The target is a metalloregulator ArsR/SmtB family transcription factor from Actinomycetota.

Target sequence: MRAISHRARRRILLLADRDAIAAGELSEALGLANATTSEHLKVLRKCGLVTLQRDGTWRRYRTDRARLRTLERWLGGVVGSLGDHPAQEQR

Starting nanobody, numbered sequentially along the chain: EVQLQASGGGLVQPGGSLRLSCAASGIAFSSLQMSWYRQAPGKQREVVATITRAGNIVYQDSVEGRFTISRDMAKNTVYLQMNSLKPEDTAVYFCNAVDYERGSKRYWGQGTQVTVSS

This is the structural model for those sequences.
């Protein structure tokens, strides 16, 4: 299962964009059990789409927008290359 | 002192609309995550809509497409526009704020009753 295909994970990416947010706040905002939120965060961290930030004793998660944009551009480039060379060489 | 003042509840027929308001005082509005919660009789309080400090928004599945959370930074106010109201939306609605600059302190407003009945 791709990291961004799950509805809850897409919502986490939106909620954690720009400002870091605690796992408990994500659970509350999404109406999810804490364990469910932790599982989603593990998937997103493994893919590099969110980062853990520590501010003293606080643990918060922030979406890596640059990595999301890179993935988006890569996928768009692949589609564009296929369209340019539908049946022959190059790229 | 931080205060949240919610208003705008009332009685409305199914299919009708209401707009709830929650004004914040005593705190920098830019530091707040604001949410609307509701509690129906005999049920647990549940989150309905959230707008983060950065302006990101999420809705509970049952209200998405019908409810809209928004805010006015100049008035330190968050709103919940509720359209296409259904009897199951009947509840006491509460606004909630979390202050990320103050260690994620939470503040609650007093509830406002919304009743959807024919």
């Amino acid at each position: 299962m791709r990291a961004i295909s799950h509805r809850a994970r897409r919502r986490i990416l939106l909620l954690a964009d720009r400002d870091a947010i605690a796992a408990g706040e994500l659970s509350e905002a999404l109406g999810l059990a804490n364990a469910t939120t932790s599982e989603h965060l593990k998937v997103l961290r493994k893919c590099g789409l969110v980062t853990l930030q520590r501010d003293g004793t606080w643990r918060r998660y922030r979406t890596d927008r640059a990595r999301l944009r890179t993935l988006e551009r890569w996928l768009g480039g692949v589609v564009g290359s296929l369209g340019d060379h539908p049946a022959q060489e190059q790229r | 002192e931080v205060q949240l003042q919610a208003s705008g509840g009332g009685l409305v027929q199914p299919g009708g609309s209401l707009r709830l308001s929650c004004a914040a005082s005593g705190i920098a509005f830019s530091s707040l995550q604001m949410s609307w919660y509701r509690q129906a009789p005999g049920k647990q309080r549940e989150v309905v809509a959230t707008i983060t400090r950065a302006g990101n928004i999420v809705y509970q599945d049952s209200v998405e497409g019908r409810f809209t959370i928004s805010r006015d930074m100049a008035k330190n106010t968050v709103y919940l526009q509720m359209n296409s109201l259904k009897p199951e939306d009947t509840a006491v609605y509460f606004c909630n704020a979390v202050d990320y600059e103050r260690g994620s302190k939470r503040y609650w407003g007093q509830g406002t009753q919304v009743t959807v009945s024919s």

Every structure and every effect on binding described here comes from computation, not from an experiment.

## Variant 1: Asn56Asp

Asn56, in the binder's CDR2 loop, hydrogen-bonds to the backbone of target Leu14 and Asp17 and rests against Leu14. Tighter or looser binding after Asn56Asp?

Result: Looser, the prediction says, and the variant has no reliable placement on the target. Aspartate keeps the shape of asparagine but loses its hydrogen-bond donor and adds a negative charge near Asp17, either of which could hurt. The starting design remains the parent sequence, the one on which edits are made.

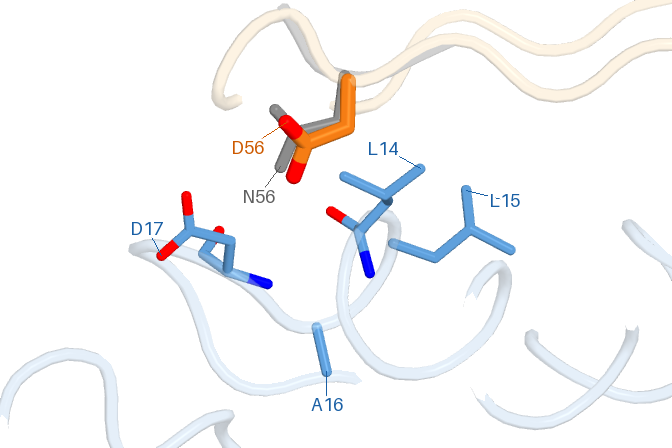
Asn56Asp laid onto the parent's pose near target Leu14, Leu15 and Asp17, with the old side chain gray, the new one orange and target residues blue. Dashes in these pictures mark polar contacts in a single prediction; some don't hold up in repeat predictions, and the text doesn't count them.

## Variant 2: Asn56Tyr

Here a large aromatic side chain replaces the small amide that bonds to the target backbone at Leu14 and Asp17. Would you expect Asn56Tyr to loosen this binder's hold on the target?

Result: Yes, the predicted hold loosens. No trustworthy pose emerges, so the new contacts are unknown. The ring may simply be too big for a spot so near the target's main chain.

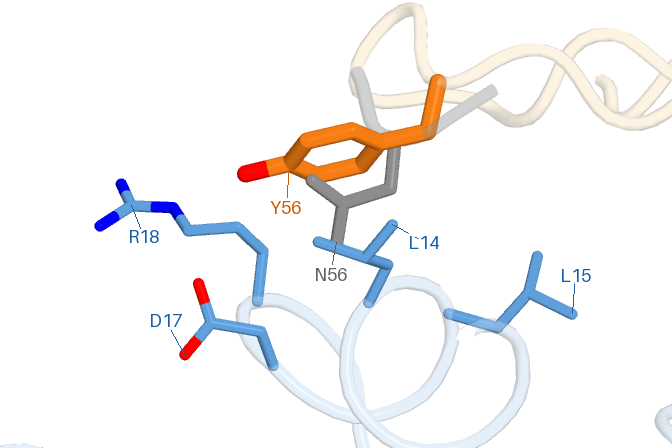
Asn56Tyr beside target Leu14, Leu15, Asp17 and Arg18.

## Variant 3: Tyr100Trp

In the binder's CDR3 loop, Tyr100 lies against target Glu25. With Tyr100Trp, is binding tightened or loosened?

Result: Seemingly neither, as modelled. The tryptophan leans on target Ile21 instead, apparently trading one contact for another of similar worth. The parent sequence keeps its tyrosine.

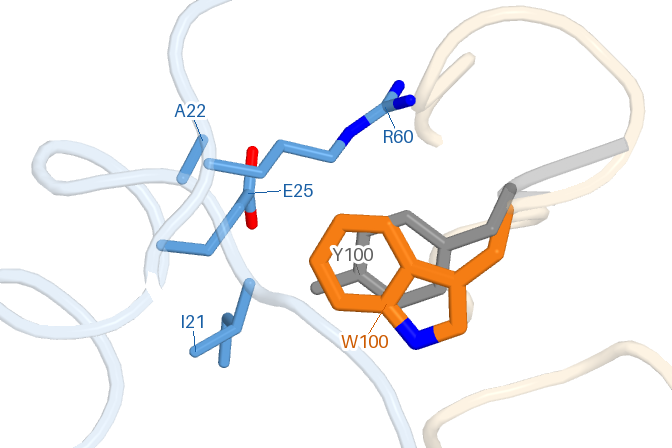
Tyr100Trp with target Ile21, Ala22, Glu25 and Arg60.

## Variant 4: Gly103Arg

Gly103, also in CDR3, only grazes target Arg60. Which bin does Gly103Arg belong in: stronger binder, weaker binder, or no change?

Result: No real change is predicted. The arginine hydrogen-bonds to target Thr57 and meets Trp58, while binder Asn56 gains a hydrogen bond to target Arg18. The contacts do not explain why these additions bring no benefit, and the edit is not kept.

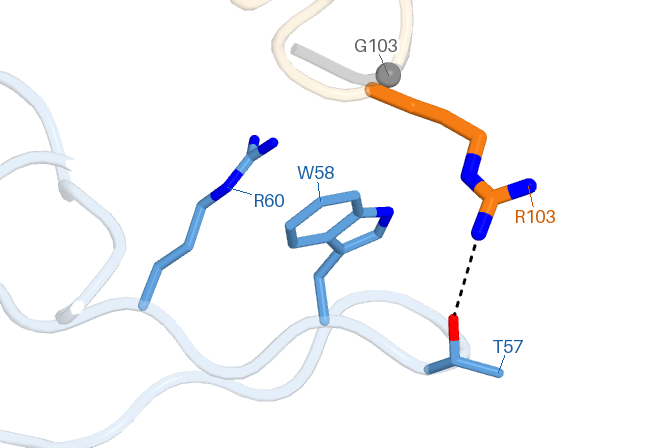
Gly103Arg with target Thr57, Trp58 and Arg60.

## Variant 5: Val58Arg

The binder's Val58, in CDR2, nestles against Arg11 and Leu15 on a target helix. What is your verdict on Val58Arg: tighter, looser, or the same binding?

Result: Looser, by the computation, with no dependable bound arrangement. A compact hydrophobic side chain probably suits Leu15, whereas arginine would bring extra length and a positive charge next to Arg11.

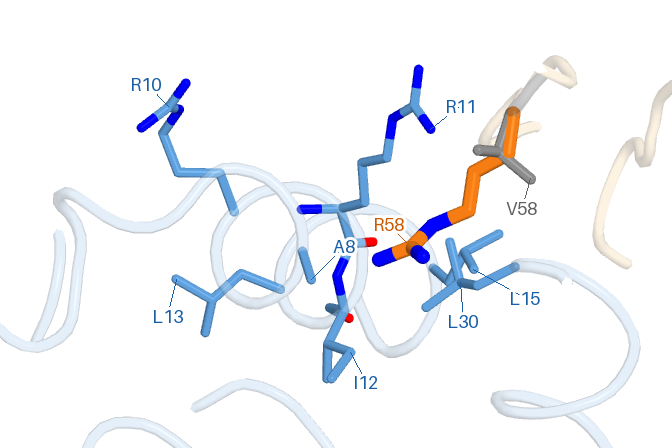
Val58Arg laid onto the parent's pose, among target residues including Arg11, Ile12, Leu15 and Leu30.

## Variant 6: Gln33Phe

Gln33, in the binder's CDR1 loop, makes only glancing contact with target Ile21 and Glu25. Tighter or looser binding after Gln33Phe?

Result: Much tighter in the prediction, and this variant becomes the parent sequence. The phenylalanine ring presses against both Ile21 and Glu25, plausibly covering nonpolar surface that glutamine leaves unused.

Elsewhere, binder Asn56 and the backbone of Ala54 gain hydrogen bonds to target Arg18, and the backbone of binder Tyr100 bonds to target Arg60. Binder Arg106 loses its salt bridge to target Glu28.

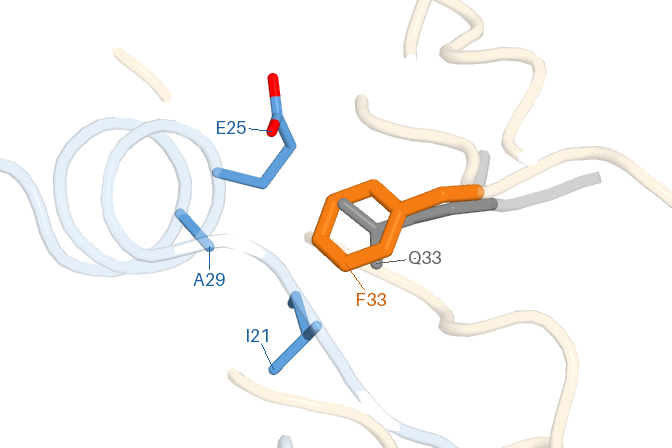
Gln33Phe with target Ile21, Glu25 and Ala29.

## Variant 7: Asn56Leu

With Phe33 in place, binder Asn56 hydrogen-bonds to target Arg18 as well as to the backbone of Leu14 and Asp17. Leucine is similar in size but nonpolar. Would you expect Asn56Leu to loosen the hold?

Result: Yes, the modelled hold loosens sharply, and the binder cannot be placed with confidence. A leucine side chain makes no hydrogen bonds, and any hydrophobic contact with Leu14 seems a poor substitute.

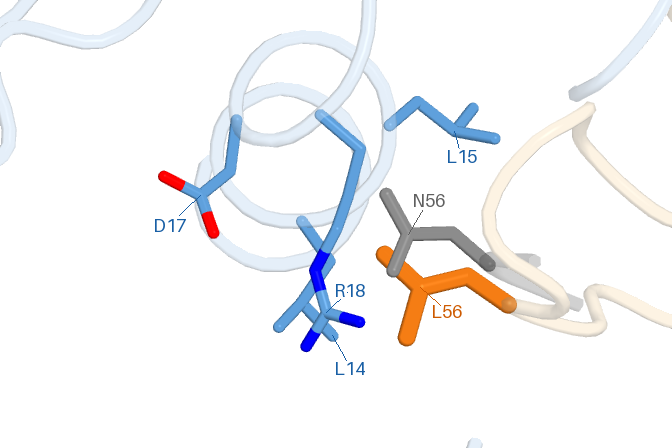
Asn56Leu beside target Leu14, Leu15, Asp17 and Arg18.

## Variant 8: Asn56Tyr with Phe33

Tyrosine now enters the Phe33 parent sequence, replacing the asparagine that links to target Leu14, Asp17 and Arg18. With Asn56Tyr in this setting, is binding tightened or loosened?

Result: Greatly loosened, by the look of the prediction. Again there is no credible pose, which suggests that better packing in CDR1 cannot make up for losing the amide in CDR2.

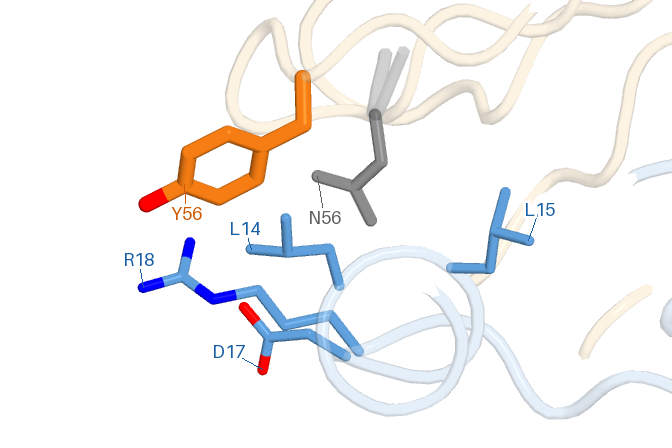
Asn56Tyr with target Leu14, Leu15, Asp17 and Arg18.

## Variant 9: Ser104Arg

Ser104, in the binder's CDR3, hydrogen-bonds to target Arg60. How would you sort Ser104Arg: stronger binder, weaker binder, or no change?

Result: A far stronger predicted binder, so the parent sequence now carries both Phe33 and Arg104. The arginine lies along target Ala22 and Trp58 and forms a salt bridge with Glu25. Its reach and charge, both missing from serine, are the likely reasons.

Binder Tyr100 gives up its backbone bond to target Arg60 but gains a hydrogen bond to Glu25 and contact with Trp58. Binder Asn56 adds a bond to the backbone of target Leu15.

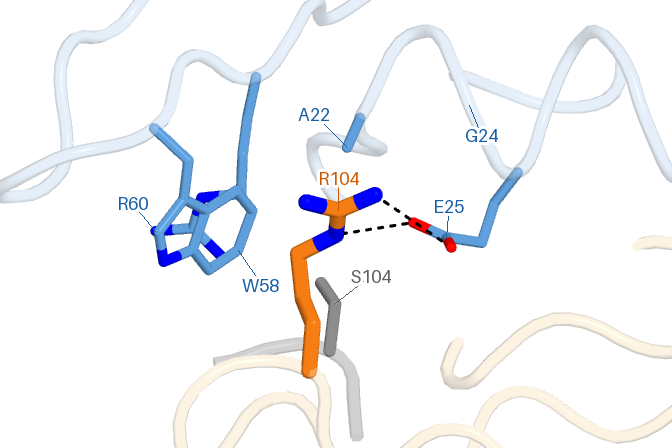
Ser104Arg with target Ala22, Glu25, Trp58 and Arg60.

## Variant 10: Asn56Glu

Binder Asn56 now bonds to the target backbone at Leu14, Leu15 and Asp17, and also to Arg18. Tighter or looser binding after Asn56Glu?

Result: Far looser, as computed, with no convincing pose. Glutamate could in principle pair with Arg18, but it is longer than asparagine and cannot donate hydrogen bonds to backbone carbonyls, which probably matters more.

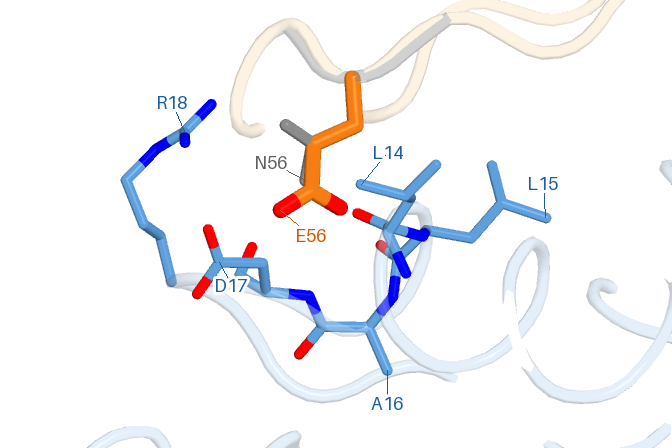
Asn56Glu laid onto the parent's pose, beside target Leu14 through Arg18.

## Variant 11: Ala54Gln

Ala54, in the binder's CDR2, touches target Arg18 and hydrogen-bonds to it through its own backbone. Would you expect Ala54Gln to loosen the hold?

Result: Yes, the predicted hold is much looser. Glutamine still touches Arg18, but the backbone bond is gone. Binder Phe33 also loses contact with target Glu25, and binder Thr50 with target Ala29.

New contacts appear, including binder Val58 against target Leu14 and a hydrogen bond from binder Arg104 to the backbone of target Ala20. Such scattered changes suggest that the larger side chain shifts the whole binder into a poorer fit.

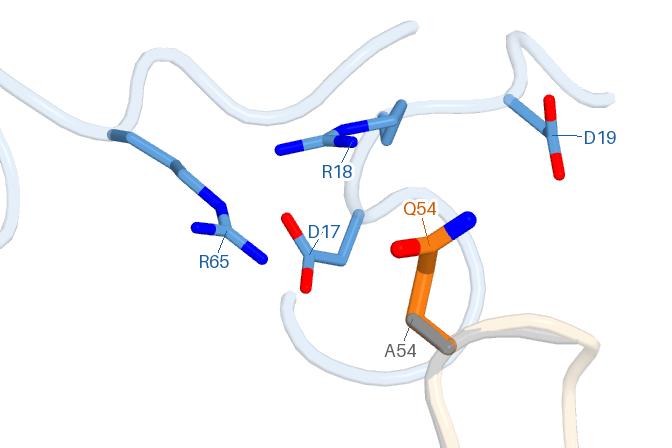
Ala54Gln near target Asp17, Arg18, Asp19 and Arg65, with the parent laid onto the variant's pose.

## Variant 12: Arg53Tyr

The binder's Arg53, in CDR2, sits against target Asp19 and forms a salt bridge with it, but also lies near the like charge of target Arg60. With Arg53Tyr, is binding tightened or loosened?

Result: Loosened a great deal, going by the model, and no reliable pose is found. Tyrosine removes both the attraction and the possible repulsion, and the attraction to Asp19 appears to count for more.

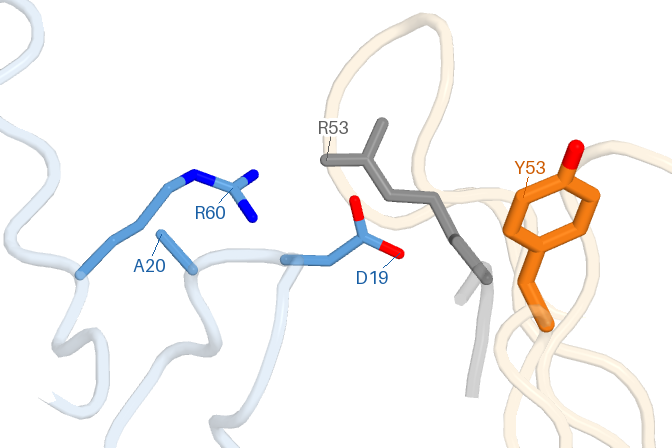
Arg53Tyr with target Asp19, Ala20 and Arg60.

## Variant 13: Asn56Asp with Phe33 and Arg104

In the current parent sequence, aspartate replaces the asparagine that bonds to target Leu14, Leu15, Asp17 and Arg18. Where does Asn56Asp go: stronger binder, weaker binder, or no change?

Result: A much weaker binder is predicted. Asp56 touches Leu14 and Asp17 but makes none of the former hydrogen bonds, and its charge sits close to that of Asp17. Lost bonds and repulsion together are the likely cause. Among other shifts, binder Phe33 slips off target Glu25, and binder Thr50 moves from target Ala29 to Leu15.

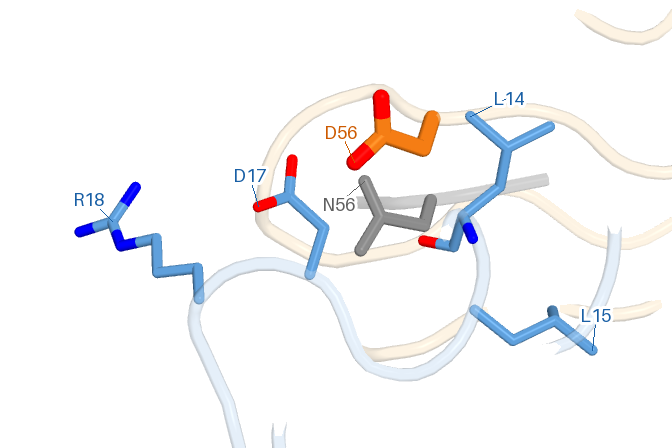
Asn56Asp beside target Leu14, Leu15, Asp17 and Arg18.

## Variant 14: Asn56Leu with Phe33 and Arg104

Leucine takes the same binder position, where asparagine rests on target Leu14 and bonds to the neighbouring backbone. Your verdict on Asn56Leu in this parent sequence: tighter, looser, or the same?

Result: Far looser in the computation, with the binder's placement left uncertain. Even with Arg104 present, the interface seems to depend on the amide's hydrogen bonds.

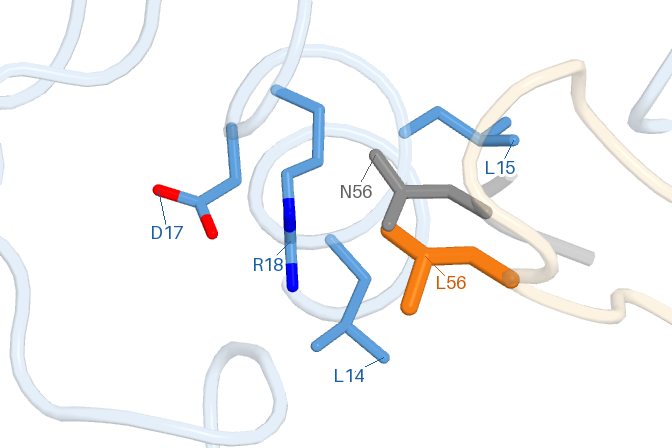
Asn56Leu with target Leu14, Leu15, Asp17 and Arg18.

## Variant 15: Val98Arg

Val98, in the binder's CDR3, contacts target Glu25, on a helix that also carries Glu28. Tighter or looser binding after Val98Arg?

Result: Much looser, according to the prediction. The arginine touches both glutamates and forms a salt bridge with Glu28. However, binder Tyr100 loses its packing against target Ile21 and Arg60 and its hydrogen bond to the backbone of Ala22. Making room for arginine may unseat a neighbour that is worth more than the new charge pair.

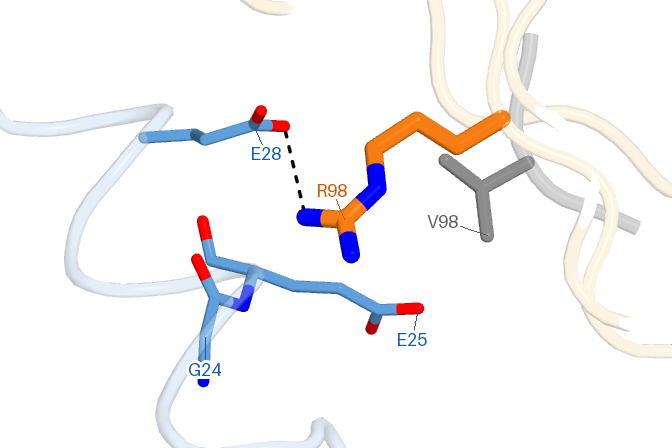
Val98Arg with target Gly24, Glu25 and Glu28.

## Variant 16: Arg104Trp

Binder Arg104 lies along target Ala22 and Trp58 and pairs with the charge of Glu25. Would you expect Arg104Trp to loosen the hold?

Result: Yes, the computed hold loosens greatly. Tryptophan spreads across target Ile21, Ala22, Glu25, Trp58 and Arg60, but this broad contact apparently cannot replace the salt bridge.

Knock-on changes may add to the cost. Binder Phe33 shifts from target Glu25 to Ala29, binder Tyr100 leaves target Ile21, and binder Asn56 loses its bond to the backbone of target Leu15.

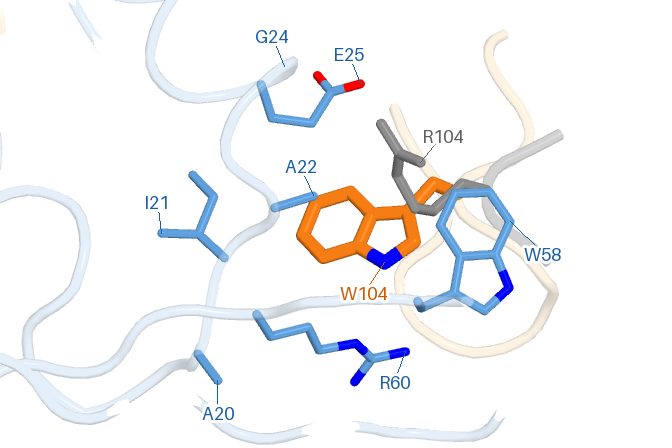
Arg104Trp among target residues including Ile21, Ala22, Glu25, Trp58 and Arg60.

## Variant 17: Phe33Trp

The binder's Phe33 presses on target Ile21 and Glu25, and tryptophan offers a larger ring system. With Phe33Trp, is binding tightened or loosened?

Result: Loosened, by the look of the model. Trp33 keeps Ile21 but touches target Leu15 in place of Glu25. Among other changes, binder Ala54 loses its backbone bond to target Arg18, and binder Arg53 ends up near the like charge of Arg18 instead of Arg60. The bigger ring probably nudges CDR2 out of position.

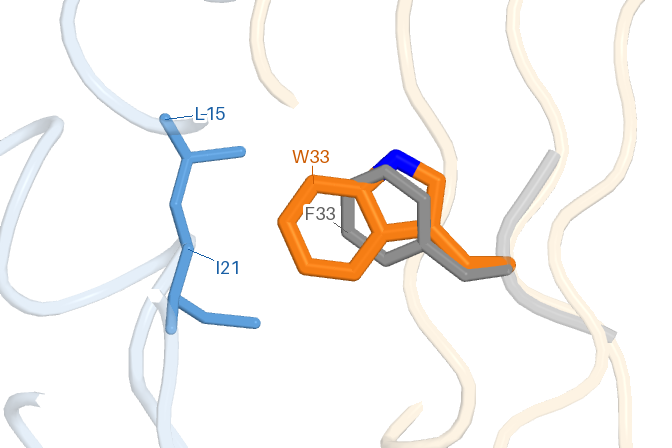
Phe33Trp near target Leu15 and Ile21, with the parent laid onto the variant's pose.

## What this target wants from a binder

The best design overall carries Gln33Phe and Ser104Arg. It is predicted to bind far better than the starting nanobody, and its interface is modelled with confidence.

Final sequence: EVQLQASGGGLVQPGGSLRLSCAASGIAFSSLFMSWYRQAPGKQREVVATITRAGNIVYQDSVEGRFTISRDMAKNTVYLQMNSLKPEDTAVYFCNAVDYERGRKRYWGQGTQVTVSS

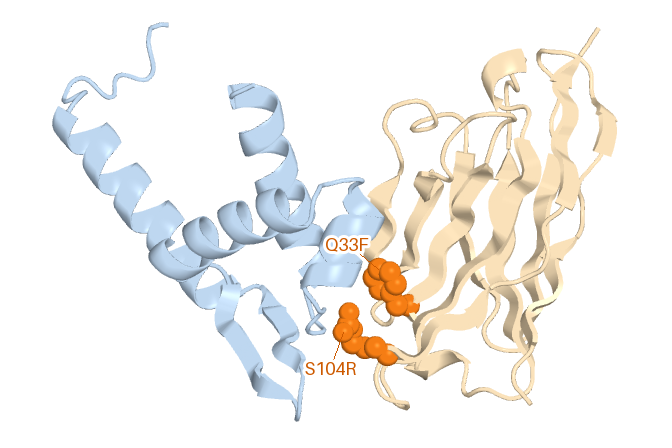
The whole final complex, with the target pale blue, the binder pale orange and the Gln33Phe and Ser104Arg side chains as orange spheres.

The predictions favor a binder that combines packing with positive charge around target Ile21, Ala22 and Glu25. At binder position 33, phenylalanine does better than either glutamine or the larger tryptophan. At 104, arginine supplies both reach and a salt bridge. Position 100 works with an aromatic ring, with tyrosine and tryptophan about equal in the starting design.

In CDR2, the predictions favor asparagine at 56 for its hydrogen bonds to the target backbone, since the acidic, aliphatic and aromatic replacements all fare worse. They also favor arginine at 53 facing target Asp19, a small alanine at 54 and a compact valine at 58. Binder Asp61, Glu64 and Arg106 add salt bridges to the target's helices, though no variant tests their importance.

The edits to avoid, on these predictions, are those that sacrifice the Asn56 amide or the salt bridges at 53 and 104, and those that put long side chains at 54, 58 or 98. Even an opposite charge or a wider contact can lower predicted binding when it comes at the expense of residues that already fit.